Changing a minibinder against an Arm DNA-binding domain-containing protein

The target is an Arm DNA-binding domain-containing protein from Bacteroidota.

Target sequence: MKKELDNTKATVRLRKSPYRKEWYLYIESYPVRVTGKETPQRVREYLNRAITTPIWDKSRTARTTDRSTSYKPKRDLNGIIQCKSELDQEACIYADNVRKLRQREYDNVSLYSDTELAQAEQKEKSQQNFIKYFASLLSG

Starting binder: SKEKEKLIKYYEDLQDNLIDEKDEIIEESKENGDSEKDTIEQANDIYDEYKEFFSDIIKRIKKLQ

Folding the sequences together gives this model.
């Protein structure tokens, strides 16, 4: 069985601190199948890192035509959040390295699922009936 | 094929539920004390990102032979 259903996207996001002028780094993964949940979930992993100098993308969207004070973080071509200070930039590079690891883990689950291997083995053994049908009509 | 159609339906359903995900993001941000204006704009941006992501997946699936 193909695992294209596991197209999970891992993204580095910022969450504003309610107490200080700083933003917490976290990785949000979606859609994720969680045991005991009927619907796919947004899963967040906080990285125990905060930054204070994110660079904001000041582009306006059609939905925000008035004096909006909210902006999304500026990202480079690789999706890494851009910062003014070298220390913050290093934190964002670290966050992107963790994101890549999580993205690889999600991608690999679709390739090496024990359930998929068991289903493939079961399908292979039960296909002898299909092969006999194909031998009478079409070889399979 | 039936597997292809099942995959397309799955991602189309996820797209249709993105309004519910946007509402959940807004609710979580309010619980954290974030401003309502900033919360709505962040939720819209995340909604747009996921909508595009699922649209791209659906396009790729439709091109499969």
């Amino acid at each position: 069985m193909k695992k294209e259903l596991d197209n999970t996207k891992a993204t580095v996001r910022l969450r504003k601190s309610p107490y200080r002028k700083e933003w917490y780094l976290y990785i949000e993964s979606y859609p994720v199948r969680v045991t005991g949940k009927e619907t796919p979930q947004r899963v967040r992993e906080y990285l125990n890192r905060a930054i204070t100098t994110p660079i904001w993308d000041k582009s306006r969207t059609a939905r925000t035509t008035d004096r909006s004070t909210s902006y999304k973080p500026k990202r480079d071509l690789n999706g890494i959040i851009q910062c003014k200070s070298e220390l913050d930039q290093e934190a964002c590079i670290y966050a992107d390295n963790v994101r890549k690891l999580r993205q690889r883990e999600y991608d690999n689950v679709s390739l090496y699922s024990d359930t998929e291997l068991a289903q493939a083995e079961q399908k292979e053994k039960s296909q002898q009936n299909f092969i006999k049908y194909f031998a009478s009509l079409l070889s399979g | 094929s039936k597997e292809k159609e099942k995959l397309i339906k799955y991602y189309e359903d996820l797209q249709d539920n993105l309004i519910d995900e946007k509402d959940e993001i807004i609710e979580e941000s309010k619980e954290n004390g974030d401003s309502e204006k900033d919360t709505i704009e962040q939720a819209n941006d995340i909604y747009d990102e996921y909508k595009e992501f699922f649209s791209d997946i659906i396009k790729r699936i439709k091109k499969l032979q």

Every structure and binding outcome here is computed, and none has been measured.

When p.Glu21Pro and p.Glu49Ile are applied to the starting binder, contact with the target should weaken sharply. Binder Glu21 and Glu49 form salt bridges with target Arg42 and Arg13, and without them no reliable pose emerges. Both replacements remove a negative charge, and proline probably also disrupts helix 1.

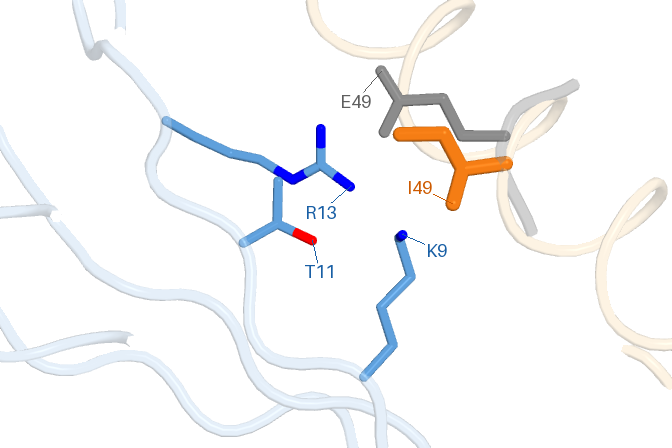
The p.Glu49Ile change overlaid on the earlier pose, with the old side chain gray, the new one orange, and target Lys9, Thr11 and Arg13 blue. The close-ups each come from a single predicted structure, whose polar contacts are dashed; a bond that most other predictions lack is treated as absent in the text.

My guess from the model is that p.Tyr11Met with p.Asn32Glu weakens binding greatly. Binder Tyr11 hydrogen-bonds to the target's loop at Glu4, Leu5 and Asn7, whereas methionine, lacking the hydroxyl, merely rests against Asn7. Binder Glu32 gains a salt bridge to target Arg15, but the pose shifts and binder Glu24 loses its bridge to target Arg42.

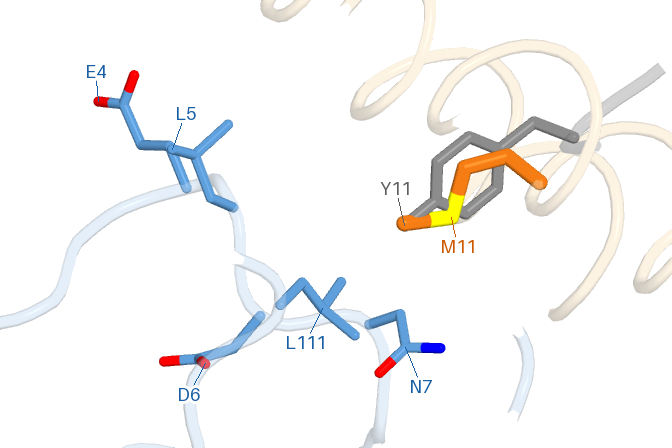
The p.Tyr11Met change beside target Glu4, Leu5, Asp6 and Asn7.

Predicted binding for the p.Tyr10Asp, p.Glu24Asp and p.Asp38Glu candidate seems far weaker than for the running best. The original side chains meet target Pro40, Arg42 and Ser70, respectively, and the candidate has no dependable placement. Trading a ring against proline for a small acid looks the harshest change, though it is not tested alone.

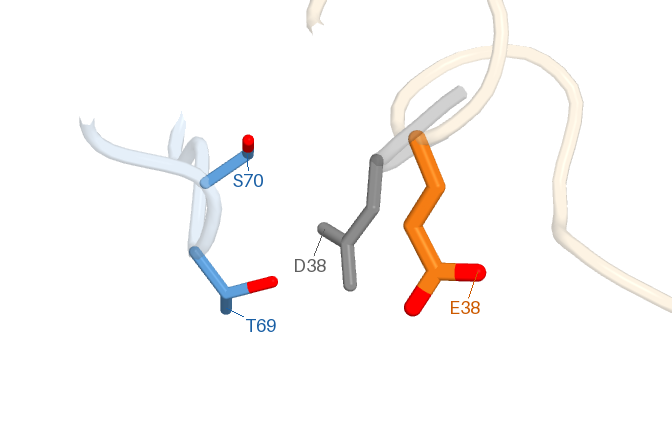
The p.Asp38Glu change overlaid on the earlier pose, near target Thr69 and Ser70.

When you put p.Glu21Phe, p.Glu41Tyr and p.Ile61Phe into the binder, predicted affinity falls steeply. Binder Phe21 lies against target Tyr30 and Arg42 but cannot form the old salt bridge. Binder Tyr41 touches target Ser68 instead of hydrogen-bonding to Ser70, and binder Phe61 reaches target Glu4. The new packing apparently cannot repay the lost polar contacts.

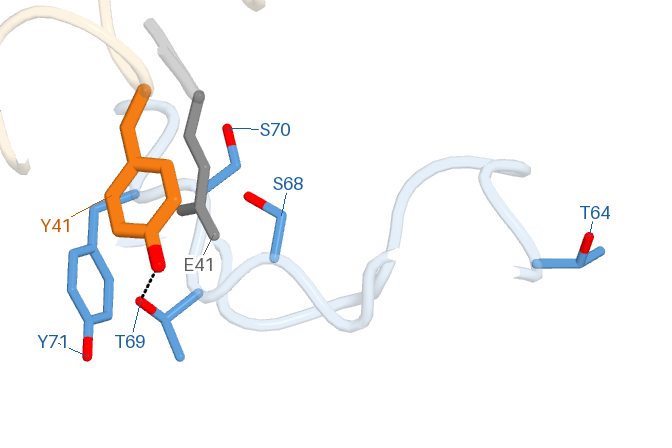
The p.Glu41Tyr change near target Ser68, Thr69 and Ser70.

Applied to the running best, p.Leu14Tyr and p.Ile61Lys are predicted to disfavor binding strongly. Binder Leu14 nestles against target Pro31 and Pro40, while binder Ile61 has no lasting contact. Tyrosine may be too bulky for the prolines, but the model gives no trustworthy pose to check.

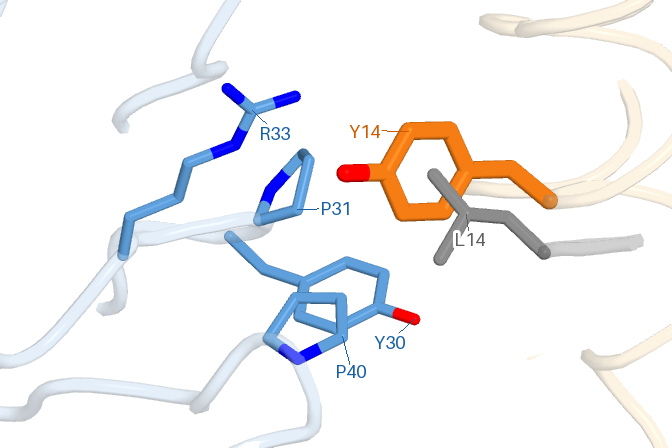
The p.Leu14Tyr change among target Tyr30, Pro31, Arg33 and Pro40.

The next candidate carries p.Leu14Met, p.Asp38Ser and p.Phe54Met, and the computed verdict is destabilizing for binding. The methionines keep their predecessors' contacts with target Tyr30, Pro31 and Pro40, while binder Ser38 only grazes target Ser70. New salt bridges even form to target Arg60, so the contacts do not readily explain the loss.

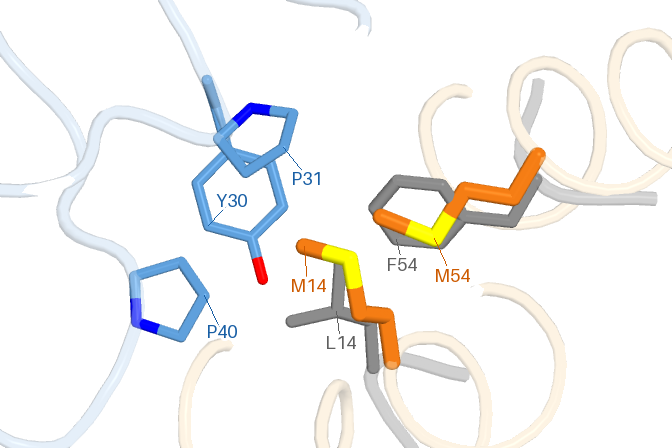
The p.Leu14Met and p.Phe54Met changes beside target Tyr30, Pro31 and Pro40.

With p.Glu41Met, p.Ile57Phe and p.Leu64Tyr applied, the modelled interaction should weaken. Binder Met41 gives up the hydrogen bonds to target Ser70, Phe57 stays against target Asn7, and Tyr64 finds target Gln127, Phe130 and Ile131. The pose shifts, and binder Tyr11 loses its bond to the side chain of target Asn7, a possible price of reaching that new patch.

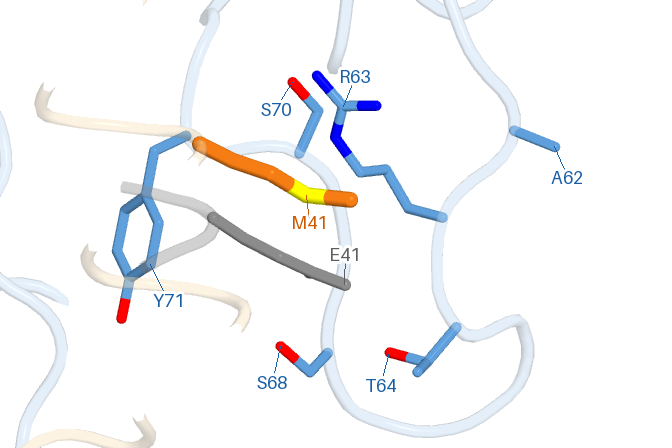
The p.Glu41Met change near target Arg63, Ser68 and Ser70.

I expect p.Tyr10Trp with p.Glu21Arg to weaken binding severely. The changes enlarge the ring that meets target Pro40 and put a positive charge where an acid paired with target Arg42. No convincing complex results, and repulsion between the arginines is a plausible contributor.

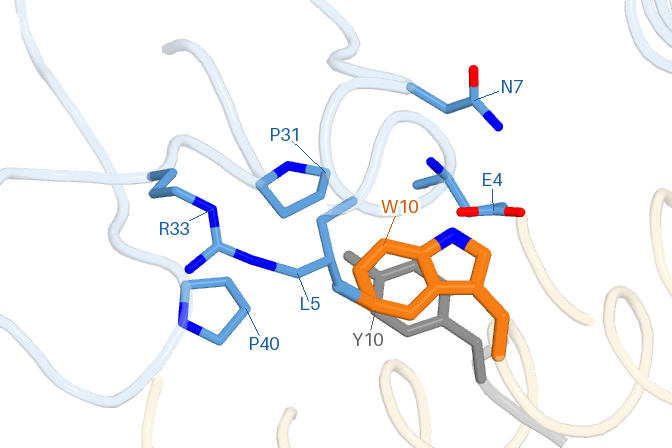
The p.Tyr10Trp change near target Pro31, Arg33 and Pro40.

For the p.Glu28Asp, p.Asp38Glu and p.Phe53His candidate, computed binding strength seems lower than for the running best. Binder Asp28 keeps the salt bridges to target Arg42 and Arg44, but Glu38 leaves target Ser70 and just brushes Tyr71. Binder Phe53 covers target Asn7, Thr8 and Lys9; histidine bonds to the Asn7 backbone and keeps Lys9 but loses Thr8. That thinner packing may matter.

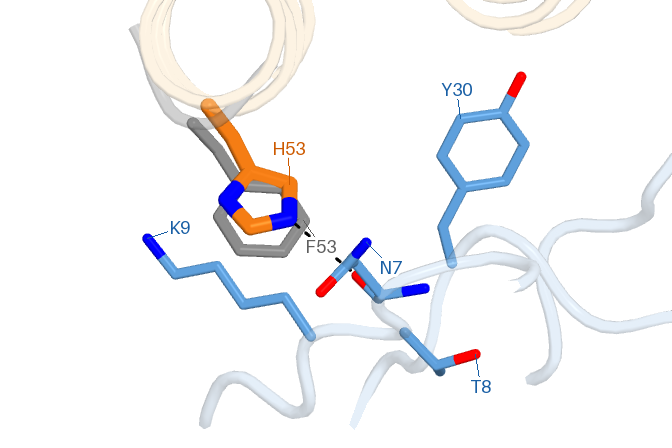
The p.Phe53His change beside target Asn7, Thr8 and Lys9.

Put p.Glu49Tyr and p.Ile57Leu into the binder, and predicted affinity drops a long way. The model cannot settle on a pose. Leucine is a mild substitute beside target Asn7, so I suspect the lost salt bridge to target Arg13, which the earlier isoleucine at binder position 49 also removed.

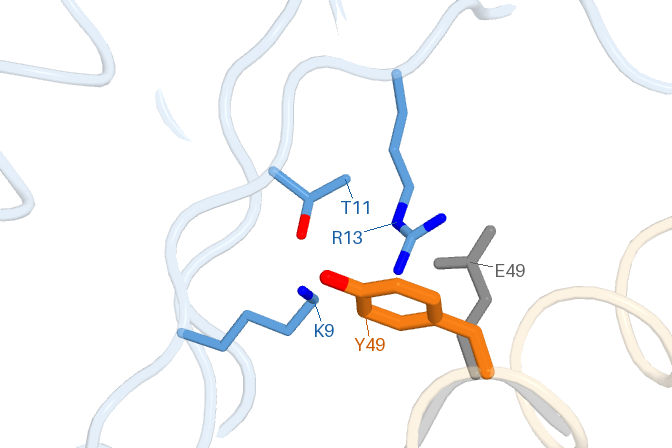
The p.Glu49Tyr change overlaid on the earlier pose, near target Lys9, Thr11 and Arg13.

Added to the running best, p.Glu24Arg, p.Glu28Trp and p.Phe54Tyr heavily disfavor binding in the prediction. Binder Glu24 pairs with target Arg42, and binder Glu28 with both Arg42 and Arg44. Removing these acids and adding a positive charge probably spoils that match, while tyrosine brings a hydroxyl to the packing against target Tyr30 and Pro31. No clear pose remains.

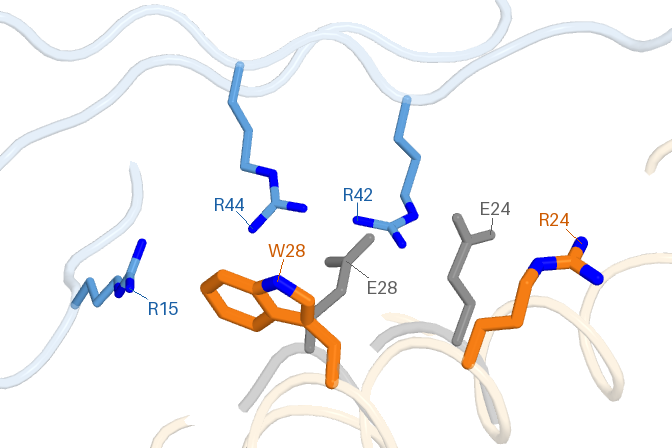
The p.Glu28Trp and p.Glu24Arg changes overlaid on the earlier pose, facing target Arg15, Arg42 and Arg44.

Next come p.Glu41Asp, p.Ile46Thr and p.Asp48Asn, which together are predicted to be strongly destabilizing for binding. On helix 2, they shorten the acid bonded to target Ser70, shrink the side chain against target Arg13, and neutralize the partner of target Arg63. With the pose uncertain, I cannot apportion the loss.

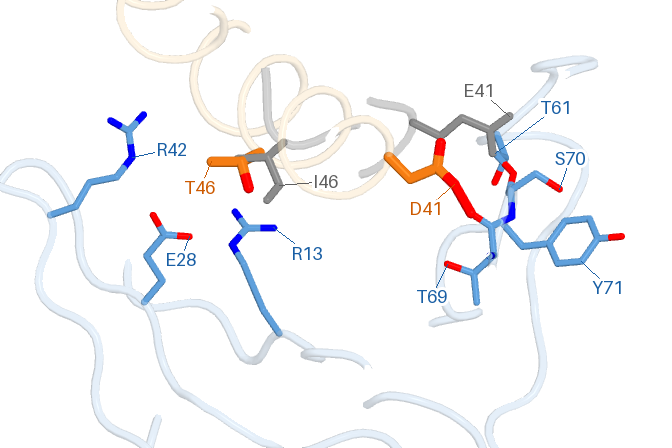
The p.Glu41Asp and p.Ile46Thr changes near target Arg13 and Ser70.

Once p.Glu41Arg, p.Asn44Pro and p.Ile61Val are applied, the predicted hold on the target should loosen drastically. Binder Asn44 only skims target Arg63 and binder Ile61 has no steady partner, yet no credible pose survives. Proline may break helix 2, and arginine brings positive charge to an already basic region around target Ser70.

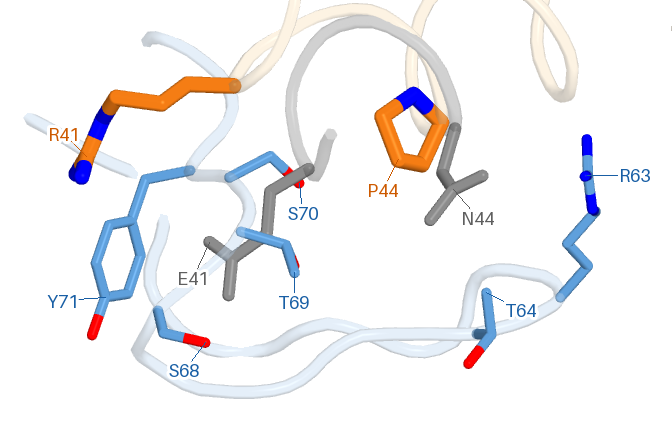
The p.Glu41Arg and p.Asn44Pro changes near target Arg63 and Ser70.

My reading of the prediction is that p.Asn32Phe, p.Asn44Asp and p.Ile57Val strengthen binding. Binder Phe32 gives up a hydrogen bond to target Arg15 but packs against it, a pairing that often suits aromatic rings. Binder Asp44 turns a glancing contact with target Arg63 into a salt bridge, and Val57 still meets target Asn7. Either new pairing could help, even though binder Glu24 loses target Arg42. All three changes enter the running best.

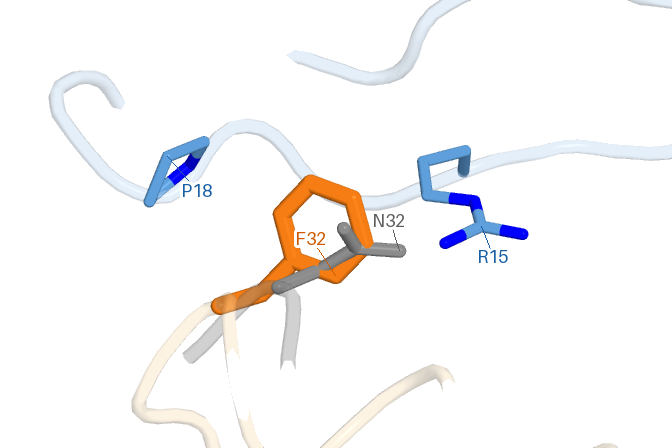
The p.Asn32Phe change beside target Arg15 and Pro18.

Modelled binding for the p.Thr39Ala and p.Tyr47Lys candidate seems stronger than for the running best. Neither position holds a steady target contact before or after. Elsewhere, binder Glu24 regains target Arg42 and binder Glu28 adds a salt bridge to target Arg15. The effect is presumably indirect, perhaps through how the helices sit together. Both changes are carried forward.

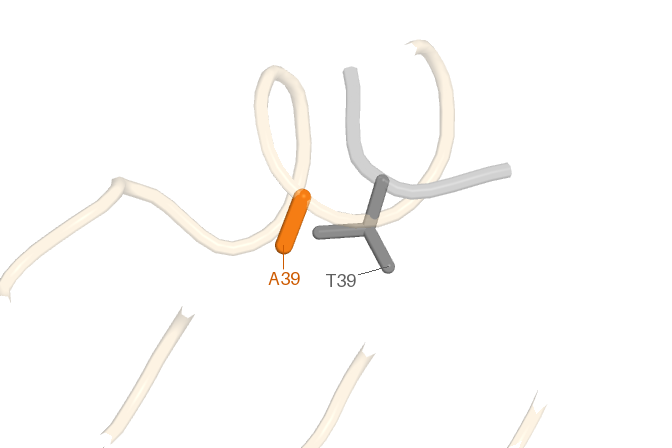
The p.Thr39Ala change, with no target residue close enough to draw.

When you introduce p.Tyr11Gly and p.Ile25Gln, expected affinity plunges. Glycine removes the ring and hydroxyl that engage target Glu4, Leu5 and Asn7, while glutamine replaces a hydrophobic contact with target Arg42. No firm pose is found. As with methionine at binder position 11, losing the tyrosine's hydrogen bonds is a likely factor.

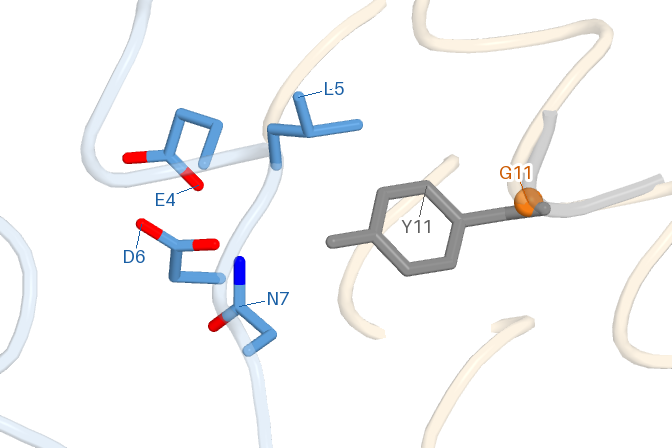
The p.Tyr11Gly change overlaid on the earlier pose, beside target Glu4, Leu5, Asp6 and Asn7.

Made in the running best, p.Leu7Asn and p.Glu41Asp are predicted to favor binding. Binder Asn7 has only a faint contact with target Glu4 and Leu5, where leucine packed, and binder Asp41 loses the hydrogen bond to target Ser70, barely reaching it or Arg60. Binder Glu21 gains packing against target Arg42, but the contacts hardly explain the improvement. Evidently p.Glu41Asp, part of an earlier losing candidate, is acceptable in this setting. Both changes are kept.

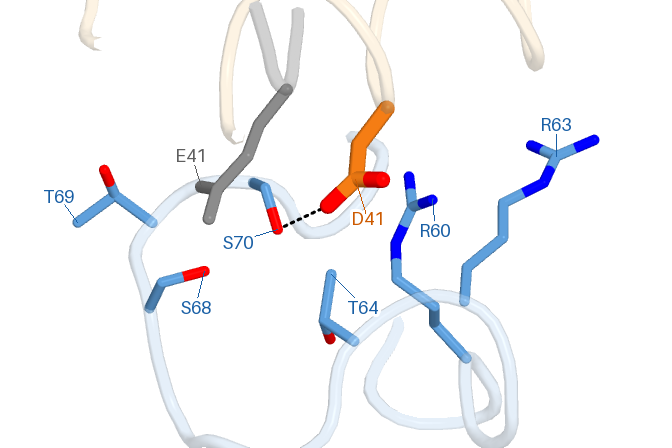
The p.Glu41Asp change near target Arg60, Arg63 and Ser70.

For p.Tyr10Asn with p.Asp38Phe, the computed verdict is severely destabilizing for binding. The changes take the ring away from target Pro40 and replace a small acid beside target Ser70 with a bulky hydrophobe. Either could be why the binder can no longer be placed with assurance.

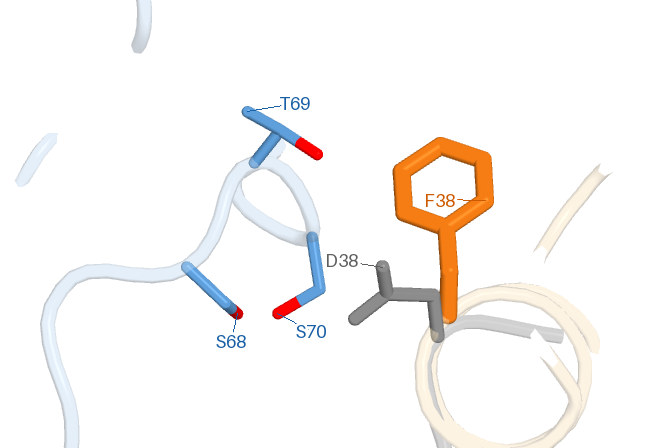
The p.Asp38Phe change overlaid on the earlier pose, near target Ser68, Thr69 and Ser70.

The best design overall carries p.Leu7Asn, p.Asn32Phe, p.Thr39Ala, p.Glu41Asp, p.Asn44Asp, p.Tyr47Lys and p.Ile57Val. It is predicted to bind far better than the start, with a confidently modelled interface.

Final binder: SKEKEKNIKYYEDLQDNLIDEKDEIIEESKEFGDSEKDAIDQADDIKDEYKEFFSDVIKRIKKLQ

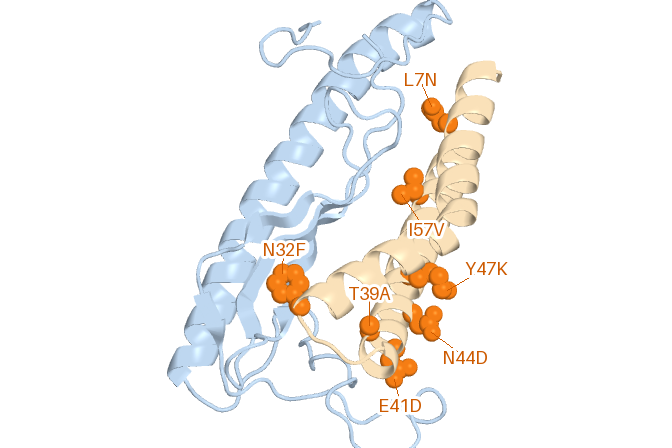
The final complex, with the target pale blue, the binder pale orange, and side chains that differ from the start as orange spheres.

The predictions favor a binder that meets this target's arginines with acids. Binder Glu21 pairs with target Arg42, Glu28 with target Arg15, Arg42 and Arg44, Glu49 with target Arg13, and Asp45 with target Arg60. Hydrophobic side chains lie against the same arginines: binder Ile25 on Arg42, Ile46 on Arg13 and Phe32 on Arg15.

They also favor keeping the aromatic and aliphatic core: binder Tyr10 and Leu14 at the target's prolines, Phe54 at target Tyr30 and Pro31, and Phe53 and a compact Val57 at target Asn7. Binder Tyr11 supplies hydrogen bonds to the target's Leu5 and Asn7, and binder Tyr50 to its Arg13 and Glu28. Near target Ser70, short acids at binder positions 38 and 41 appear suitable, and the final design manages without the original hydrogen bonds there.

The predictions argue against removing the acids at binder positions 21, 28 and 49, facing target arginines with positive charges, putting proline in the helices, or replacing Tyr10, Tyr11 or Leu14. Since every candidate combines changes, these preferences are inferences rather than isolated effects.